Interviewer: What chemical problem does this site pose?

Designer: It is mostly greasy. Helices and strands offer leucine, isoleucine, valine and alanine, with a few glutamines, a serine and two prolines between them. A binder has to cover that surface with well-fitted nonpolar side chains and still satisfy the polar groups it buries.

Interviewer: The target is an EthD domain-containing protein from Pseudomonadota, and the binder is a nanobody. Numbering is sequential along each chain.
Target sequence: MHKLVALYHEPADRDHFRTHLLEVHLPIVRRFPRLRAMRVAFDLVDASGASSYFAMVECGFDDQADLQEALASPAGIEASQDVPNYAGAGVTILTFDSYDALQGDMA
Starting binder sequence: QVQLQESGGGLVQPGGSLRLSCAASGSISSFQAMGWYRQPPGKQREWVATIWLLGVTNYADSVKGRFAISRDNAKNTVYLQMNDLKPEDTAVYYCNALGAKGQSWGQGTQVTVSS

Structure prediction before any mutation:
Amino acid sequence: MHKLVALYHEPADRDHFRTHLLEVHLPIVRRFPRLRAMRVAFDLVDASGASSYFAMVECGFDDQADLQEALASPAGIEASQDVPNYAGAGVTILTFDSYDALQGDMA
Amino acid sequence: QVQLQESGGGLVQPGGSLRLSCAASGSISSFQAMGWYRQPPGKQREWVATIWLLGVTNYADSVKGRFAISRDNAKNTVYLQMNDLKPEDTAVYYCNALGAKGQSWGQGTQVTVSS
Repeated sequence: MHKLVALYHEPADRDHFRTHLLEVHLPIVRRFPRLRAMRVAFDLVDASGASSYFAMVECGFDDQADLQEALASPAGIEASQDVPNYAGAGVTILTFDSYDALQGDMA
Repeated sequence: QVQLQESGGGLVQPGGSLRLSCAASGSISSFQAMGWYRQPPGKQREWVATIWLLGVTNYADSVKGRFAISRDNAKNTVYLQMNDLKPEDTAVYYCNALGAKGQSWGQGTQVTVSS
């Protein structure tokens, strides 16, 4: 599975961020073609008890080509227009191949 | 703090072309997205185009097929090639970048398309 993870830095207004992400942004992302999985987390912490990141969204696709097609789709265009509306404090986006290590999918 | 400086604006006839540049004071490889917005006279700022670090480009319907966004990481610069310019493209064009440290905006460059 090929994944995109968005790590969102601490926003100036947590309530606005949370509401906008859940009610506006993620409904757009749900319309991505060939989206296989989407998970969201808030209130991230690290070992110090404080974190540079407030929230994370994870999207899963069968492969990199499906992710690229989704980002270029009408929904992908809408999502790209929407990111500055709530993520002005910063975002880091990672993409990578992943597999289920508990299922032994890789040698 | 990364600063953005736009250039390449000017006066051009309808059907003409311009290339806008947005030079960053630091590495643009740290930004997840860079893009262009424009503010036409008497109107709200509107989105034009975005280029993601992942290489995906997106365009507003009004410029699709006429404008092309690109980036040069070695020069820390993002470009907007504007072809087949129309009077409706007259605006102040702003560069925008979003990354781990938040959003940055340029000062703007004027593009005027007049017959």

Interviewer: What do the verdicts rest on?

Designer: Structures and effects alike are computed, not measured: each effect comes from how a structure prediction model scores the interface.

Interviewer: Would you expect the mutant carrying Val56Leu in CDR2 and Gly99Ala in CDR3 to destabilise the binder–target complex?

Designer: Yes, it is predicted to be less stable, so the start remains the running best. Neither version is modelled in a dependable position on the target, so there are no contacts to explain the drop.

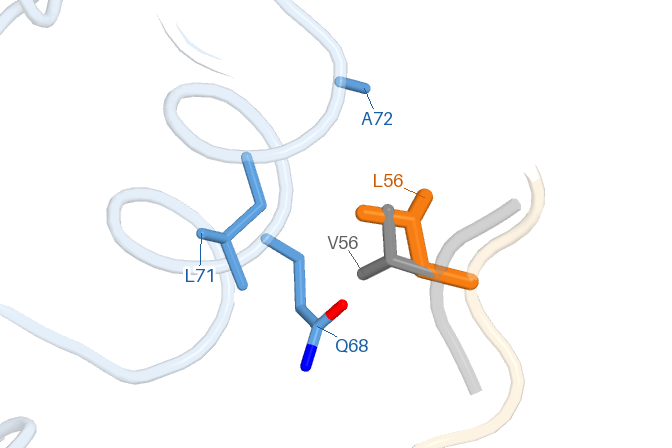
Val56Leu with target residues Gln68, Leu71 and Ala72; the old side chain is gray, the new one orange and the target's residues blue. In every panel, a dashed line is a polar contact in that particular model; the text goes by what most predictions agree on, which may be fewer bonds.

Interviewer: Give me a call on Asn58Tyr in CDR2 with Asn96His in CDR3: keep, cut or indifferent?

Designer: Keep; predicted binding improves by a large margin, and this mutant becomes the running best. The model now settles on a definite interface. The binder's Tyr58 packs against target Leu71, Gly76, Ile77 and Ser80, and its side chain hydrogen-bonds to the backbone of Leu71. His96 rests on Pro84. Larger, aromatic side chains probably suit this greasy surface better than asparagine, though the two mutations can't be credited separately.

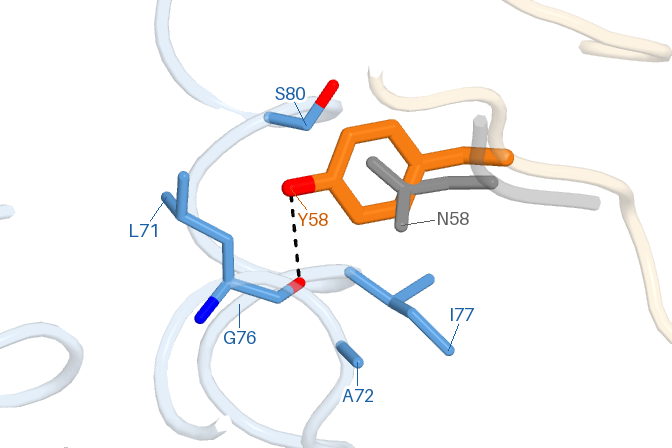
Asn58Tyr beside target residues Leu71, Ala72, Gly76, Ile77 and Ser80.

Interviewer: Does combining Tyr58Leu with Leu98Ile in CDR3 sacrifice binding strength?

Designer: Yes, some predicted strength is sacrificed, and the running best stands. Leu58 touches Ala72 and Ile77 but loses tyrosine's hydrogen bond to Leu71. Leu98 packs on Pro84, Gly88 and Val91; Ile98 keeps only Val91 and adds Ala87. Gln103 gains a side-chain hydrogen bond to the backbone of Pro84, which evidently doesn't compensate. Leucine's inability to replace tyrosine's polar contact may be part of the cost.

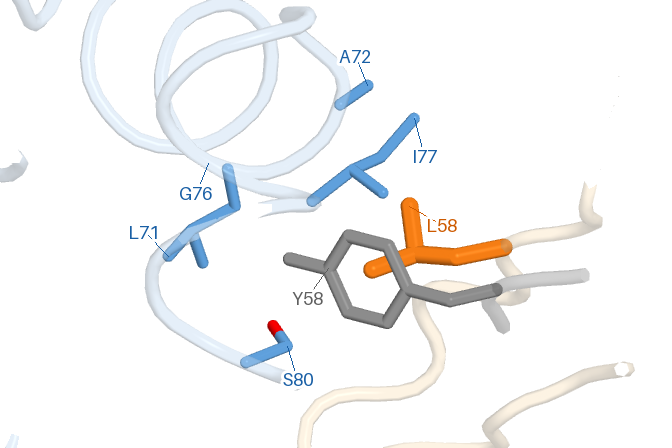
Tyr58Leu beside target residues Leu71, Ala72, Gly76, Ile77 and Ser80.

Interviewer: Tell me whether Thr50Val in CDR2 plus Gly99Asp in CDR3 affects how the binder binds the target.

Designer: It seems to: predicted binding weakens greatly, so this mutant is dropped. In the running best, Thr50 only grazes Ser80, while Gly99 pairs backbone to backbone with Val91. The mutant has no reliable modelled interface. A charged aspartate beside a greasy strand is a likely contributor, but Thr50Val changes too.

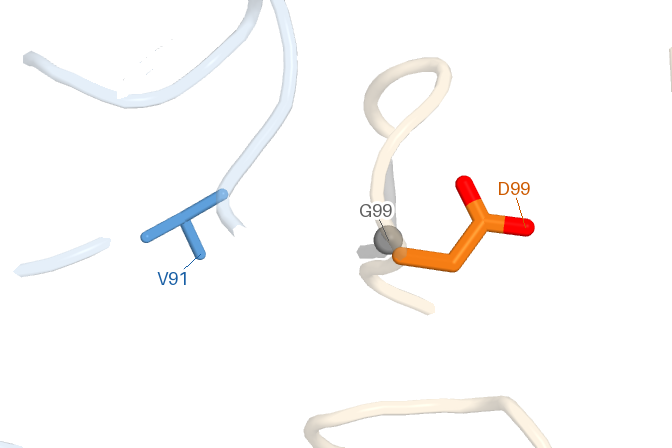
Gly99Asp beside target residue Val91.

Interviewer: Is Leu54Phe in CDR2, joined by Gly99Tyr, a favourable change for binding the target?

Designer: No, it is predicted to be strongly unfavourable, and the running best is unchanged. Leu54 packs on Thr95 and Gly99 keeps its backbone pairing with Val91; in the mutant neither contact can be placed with confidence. Both new side chains are much bulkier, so crowding is a plausible cause, at one position or both.

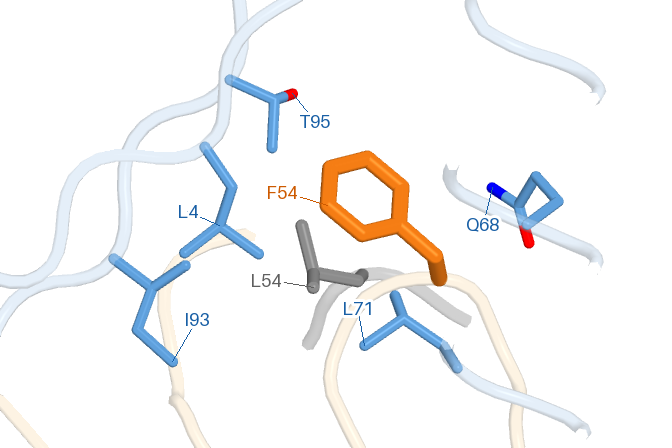
Leu54Phe beside target residues Leu4, Gln68, Leu71, Ile93 and Thr95.

Interviewer: Would you expect Tyr58Gly with Leu98Met to destabilise the complex?

Designer: Yes, the complex is predicted to be less stable, and the running best stays. Gly58 has no side chain to fill tyrosine's place and only brushes Ile77. Met98 still finds greasy neighbours: Val83, Ala87, Gly90 and Val91. Elsewhere Trp52 and Val56 gain packing, but Trp52 loses its hydrogen bond to Ser80, and Gln32 loses its own to the backbone of Ile93. The missing bulk at 58 probably hurts, though the pair isn't separated.

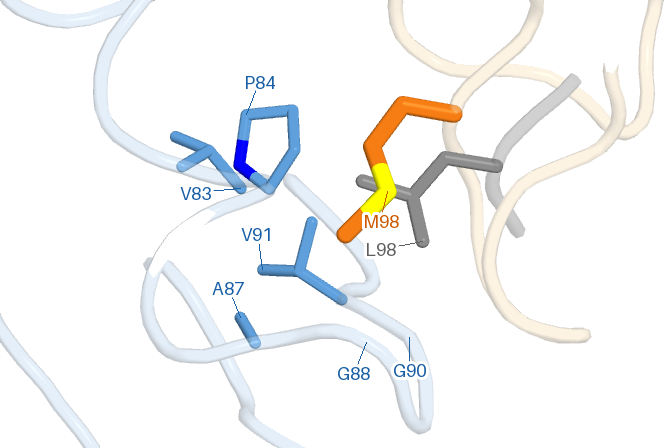
Leu98Met beside target residues Val83, Pro84, Ala87, Gly88, Gly90 and Val91.

Interviewer: Give me a call on Gln32Phe in CDR1 with Tyr58Val: keep, cut or indifferent?

Designer: Keep; predicted binding improves greatly, and this is the new running best. Gln32 packs on Thr92 and Ile93 and hydrogen-bonds to the backbone of Ile93. Phe32 gives up that bond and packs on Val91 and Ile93. Val58 covers Ala72 and Ile77, while the binder shifts and the Trp52 side chain takes over the hydrogen bond to the backbone of Leu71. Aromatic phenylalanine probably suits the greasy strand better than polar glutamine, but the gain belongs to the pair.

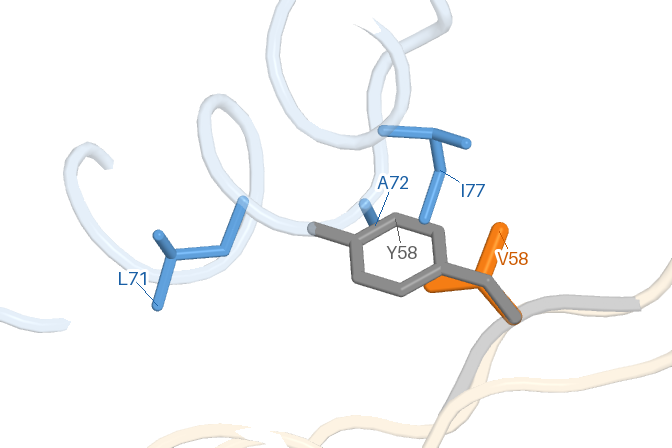
Tyr58Val beside target residues Leu71, Ala72 and Ile77, with the old binder laid onto the new pose.

Interviewer: Does Thr50Glu together with Leu98Ile sacrifice binding strength?

Designer: Yes, much of the predicted strength goes, and the running best holds. There, Thr50 packs on Ile77, and Leu98 on Ser80 and Pro84. The mutant offers no trustworthy interface to compare. Glutamate would bring a negative charge to a greasy patch, a likely penalty, though Leu98Ile may share the blame.

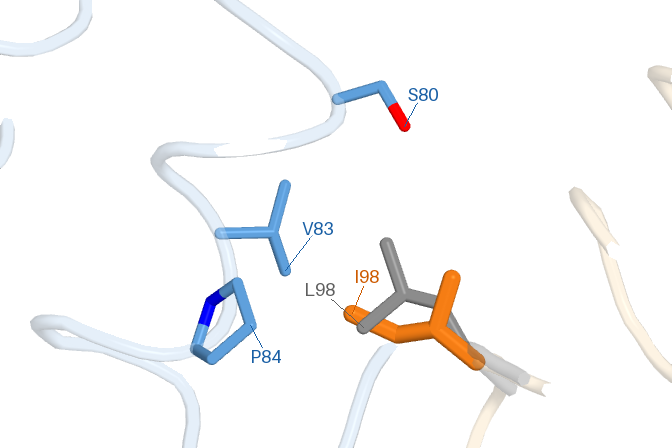
Leu98Ile beside target residues Ser80, Val83 and Pro84.

Interviewer: Tell me whether Leu98Pro and Gly99Ala, neighbours in CDR3, affect how the binder binds the target.

Designer: They seem to: predicted binding weakens greatly, and the mutant goes no further. Leu98 packs on Ser80 and Pro84, and Gly99 pairs with the backbone of Val91. Neither contact survives in a dependable model. The contacts don't reveal which mutation matters more.

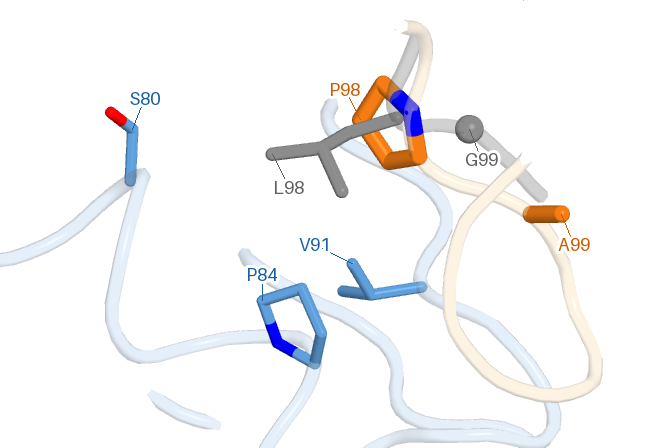
Leu98Pro and Gly99Ala beside target residues Ser80, Pro84 and Val91, with the mutant laid onto the earlier design's pose.

Interviewer: Is Leu54Asn with Ala100Ser in CDR3 favourable for binding?

Designer: No, the prediction is strongly unfavourable, so the running best stays. Leu54 packs on Gln64. Ala100 works through its backbone, hydrogen-bonding to His9 and pairing with the backbone of Val91. The mutant loses any confident placement. Both mutations add polarity at a largely greasy interface, which may be why.

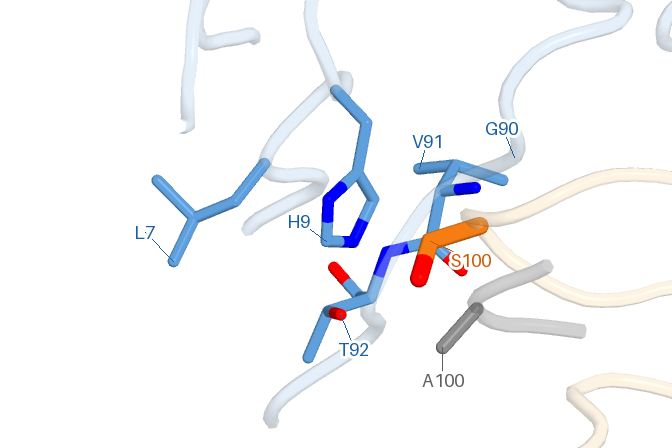
Ala100Ser beside target residues Leu7, His9, Gly90, Val91 and Thr92, with the mutant laid onto the earlier design's pose.

Interviewer: Would you expect Phe32Leu plus Ala100Leu to destabilise the complex?

Designer: Yes, severely, by prediction; the running best is kept. Phe32 packs on Val91 and Ile93, and Ala100 holds its backbone bonds to His9 and Val91. With both changed, no interface is modelled reliably. Losing the aromatic ring at 32 and adding bulk at 100 are both plausible causes.

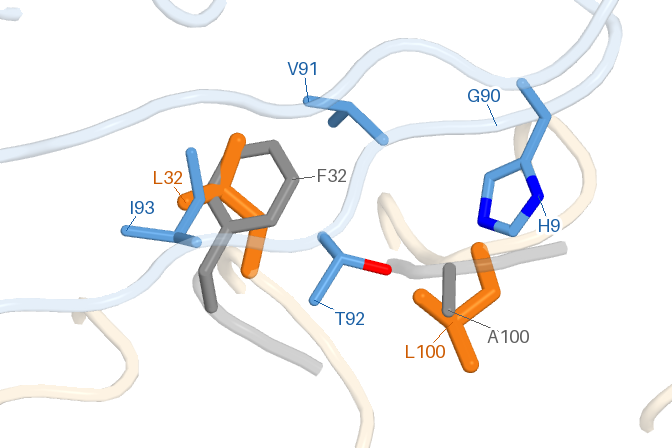
Phe32Leu and Ala100Leu beside target residues His9, Gly90, Val91, Thr92 and Ile93.

Interviewer: Give me a call on Val58Leu with Gly102Ser in CDR3: keep, cut or indifferent?

Designer: Cut; predicted binding worsens greatly. In the running best, Val58 packs on Ala72 and Ile77, and Gly102 skims Gly88, Ala89 and Gly90. The mutant has no dependable pose. Both side chains grow, so a tight fit may be disturbed, but the contacts can't say where.

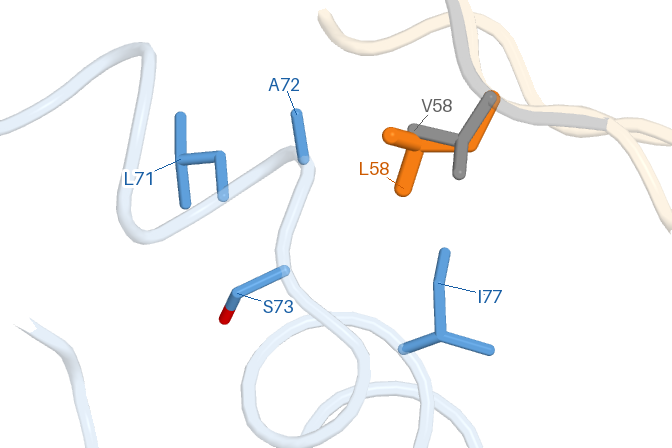
Val58Leu beside target residues Leu71, Ala72, Ser73 and Ile77, with the mutant laid onto the earlier design's pose.

Interviewer: Does His96Asn with Gln103Asn in CDR3 sacrifice binding strength?

Designer: Yes, a great deal by prediction, and the running best remains. The contacts don't explain why. Residue 96 has no steady target contact before or after. Asn103 still packs on Pro84 and even adds a side-chain hydrogen bond to its backbone. Trp47 gains Gln81 and Leu54 gains Gln68, while Thr50 loses Ile77.

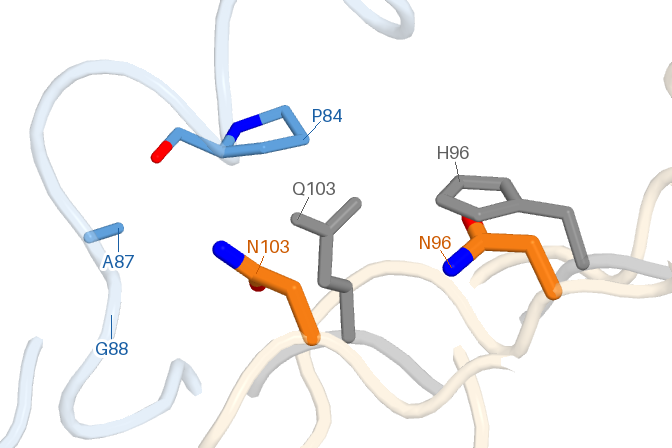
His96Asn and Gln103Asn beside target residues Pro84, Ala87 and Gly88.

Interviewer: Tell me whether Ala33Leu in CDR1 and Leu53Phe in CDR2 affect how the binder binds the target.

Designer: They seem to: predicted binding improves plainly, and this mutant becomes the running best. Ala33 makes no steady contact, whereas Leu33 packs on Ser80. Leu53 touches only Ile93; Phe53 also reaches Leu4 and Thr95. Phe32 adds Val83, although Leu98 loses Ser80 and Pro84. More nonpolar surface probably helps, with the credit shared.

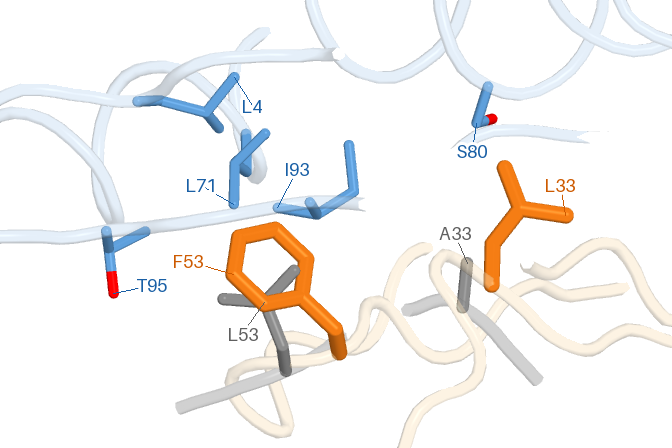
Ala33Leu and Leu53Phe beside target residues Leu4, Leu71, Ser80, Ile93 and Thr95.

Interviewer: Is Gly99Arg with Gly102Lys a favourable change?

Designer: No, it is predicted to be unfavourable, and the running best stands. Arg99 keeps the backbone pairing with Val91, Lys102 gains one with Ala89, and Ala100's backbone bonds to His9. Yet the result is worse. Two positive charges near a greasy surface with no acidic partner in reach may outweigh those bonds.

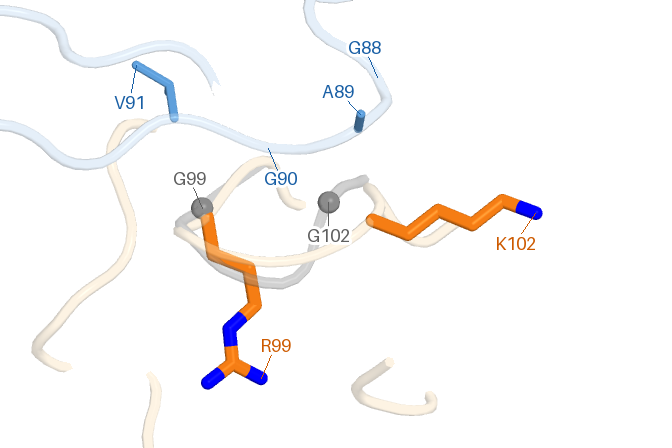
Gly99Arg and Gly102Lys beside target residues Gly88, Ala89, Gly90 and Val91.

Interviewer: Would you expect Val56Asp with Ala100Val to destabilise the complex?

Designer: Yes, strongly, by prediction, so the running best is unchanged. Val56 packs on Gln68, Leu71 and Ala72, and Ala100 pairs with the backbone of Val91; the mutant has no reliable interface. Aspartate's charge is a poor match for Leu71 and Ala72, a likely factor, though Ala100Val is present as well.

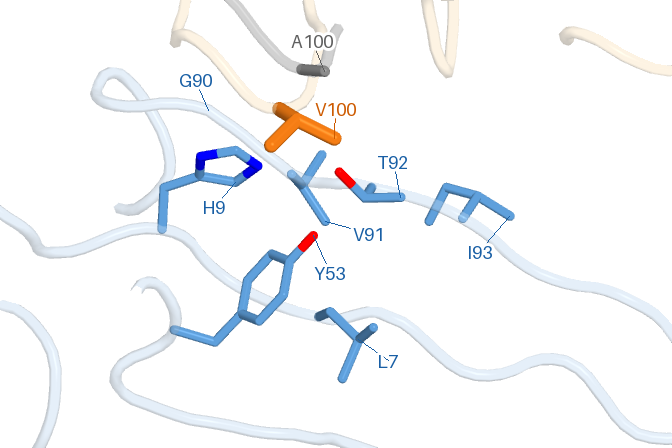
Ala100Val beside target residues Leu7, His9, Tyr53, Gly90, Val91, Thr92 and Ile93, with the mutant laid onto the earlier design's pose.

Interviewer: Give me a call on Leu33Pro with Val56Ile: keep, cut or indifferent?

Designer: Cut; predicted binding worsens greatly, and the running best stays. Ile56 retains Val56's contacts with Gln68, Leu71 and Ala72. Pro33, however, loses Ser80 and merely skims Ile93, while neighbouring Phe32 loses Val83, Val91 and Ile93. That lost greasy packing is the likelier cause, though the pair isn't separated.

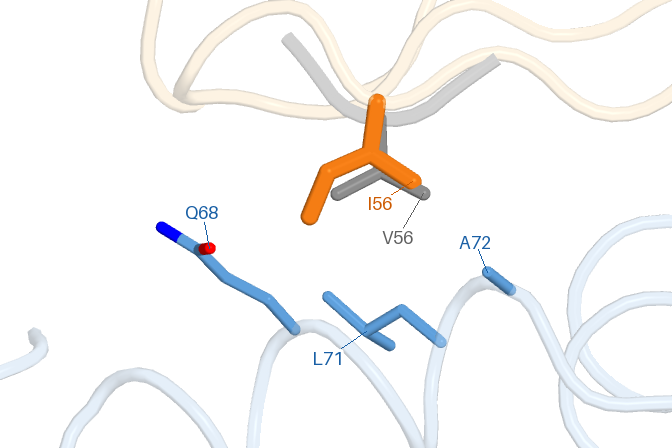
Val56Ile beside target residues Gln68, Leu71 and Ala72.

Interviewer: Does Val56Leu with Ala100Val sacrifice binding strength?

Designer: Yes, some by prediction, and the running best holds. Leu56 keeps all three of valine's neighbours, and Val100 keeps the Val91 pairing while adding a backbone hydrogen bond to His9. The losses lie elsewhere: Trp52 leaves Ala79, and Leu54 leaves Gln64 and Leu67. Slightly larger side chains may be nudging the surrounding fit.

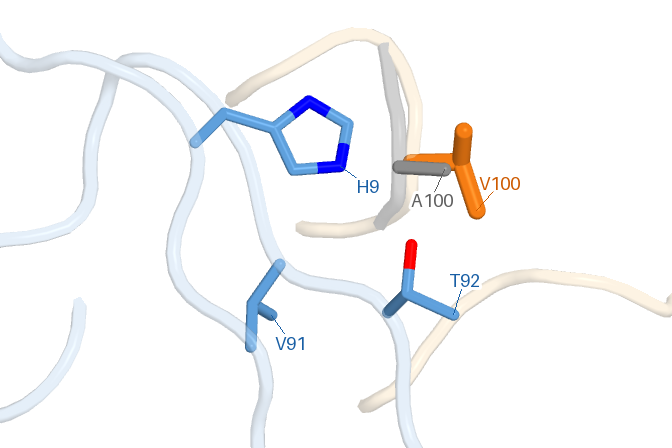
Ala100Val beside target residues His9, Val91 and Thr92.

Interviewer: Tell me whether Val56Tyr with Gly102Gln affects how the binder binds the target.

Designer: It seems to: predicted binding weakens greatly, and the running best is retained. Tyr56 gains a hydrogen bond to Gln64 and keeps Gln68, but loses Leu71 and Ala72. Gln102 finds no steady contact. Leu33 also loses Ser80, Trp52 loses Ala79 and Phe53 loses Leu4. Tyrosine's size probably disrupts the packing that valine allows.

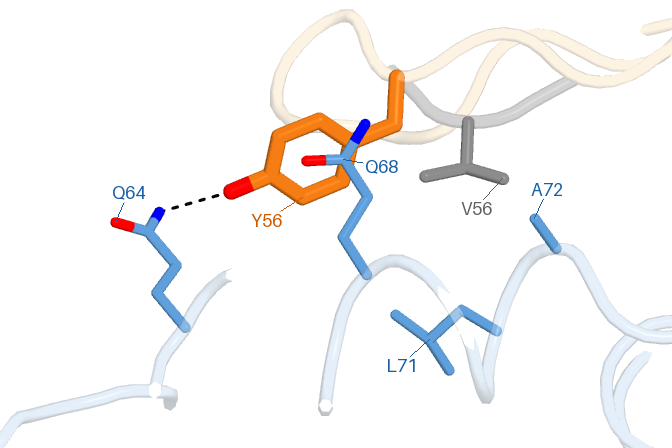
Val56Tyr beside target residues Gln64, Gln68, Leu71 and Ala72.

Interviewer: Which design stands as the overall best?

Designer: The mutant that gained Ala33Leu and Leu53Phe. It also carries Gln32Phe, Asn96His and valine at 58, and is predicted to be far better than the start.
Best binder sequence: QVQLQESGGGLVQPGGSLRLSCAASGSISSFFLMGWYRQPPGKQREWVATIWFLGVTVYADSVKGRFAISRDNAKNTVYLQMNDLKPEDTAVYYCHALGAKGQSWGQGTQVTVSS

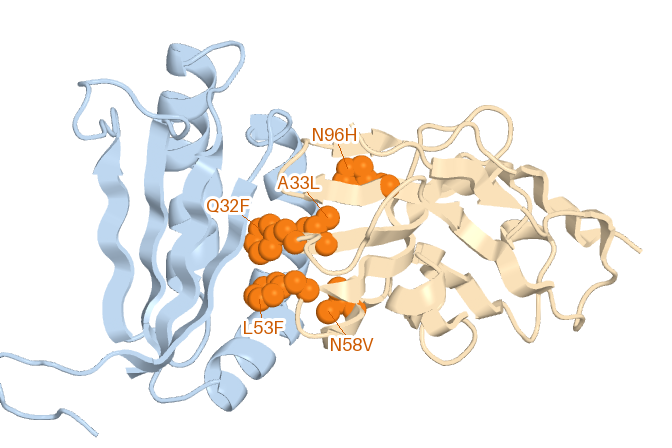
The whole complex, with the target pale blue, the binder pale orange and the side chains that differ from the start shown as orange spheres.

Interviewer: So what does this target want from a binder?

Designer: The predictions favor a greasy, closely fitted surface. Phe32 and Phe53 cover the strand residues around Ile93, and Leu33 reaches Ser80. In CDR2, Leu54, Val56 and Val58 line the helix from Gln64 to Ile77, while Trp52 adds packing and a side-chain hydrogen bond to the backbone of Leu71.

In CDR3, Leu98 supplies nonpolar contact, Gly99 and Ala100 pair with the backbone of Val91, and Gln103 bonds to Pro84 and Gly88. The predictions favor keeping 99 and 100 small: every larger replacement there sits in a losing pair.

Avoid charge at 50, 56 and 99, and be wary of extra size at 56, where even leucine and isoleucine appear only in losing mutants. Position 58 is subtler: tyrosine and valine each arrive with a gain, while leucine and glycine come with losses. Since every mutant pairs two mutations, these are leanings rather than isolated effects. Extra hydrogen bonds alone are no guarantee either: several losing mutants gain them.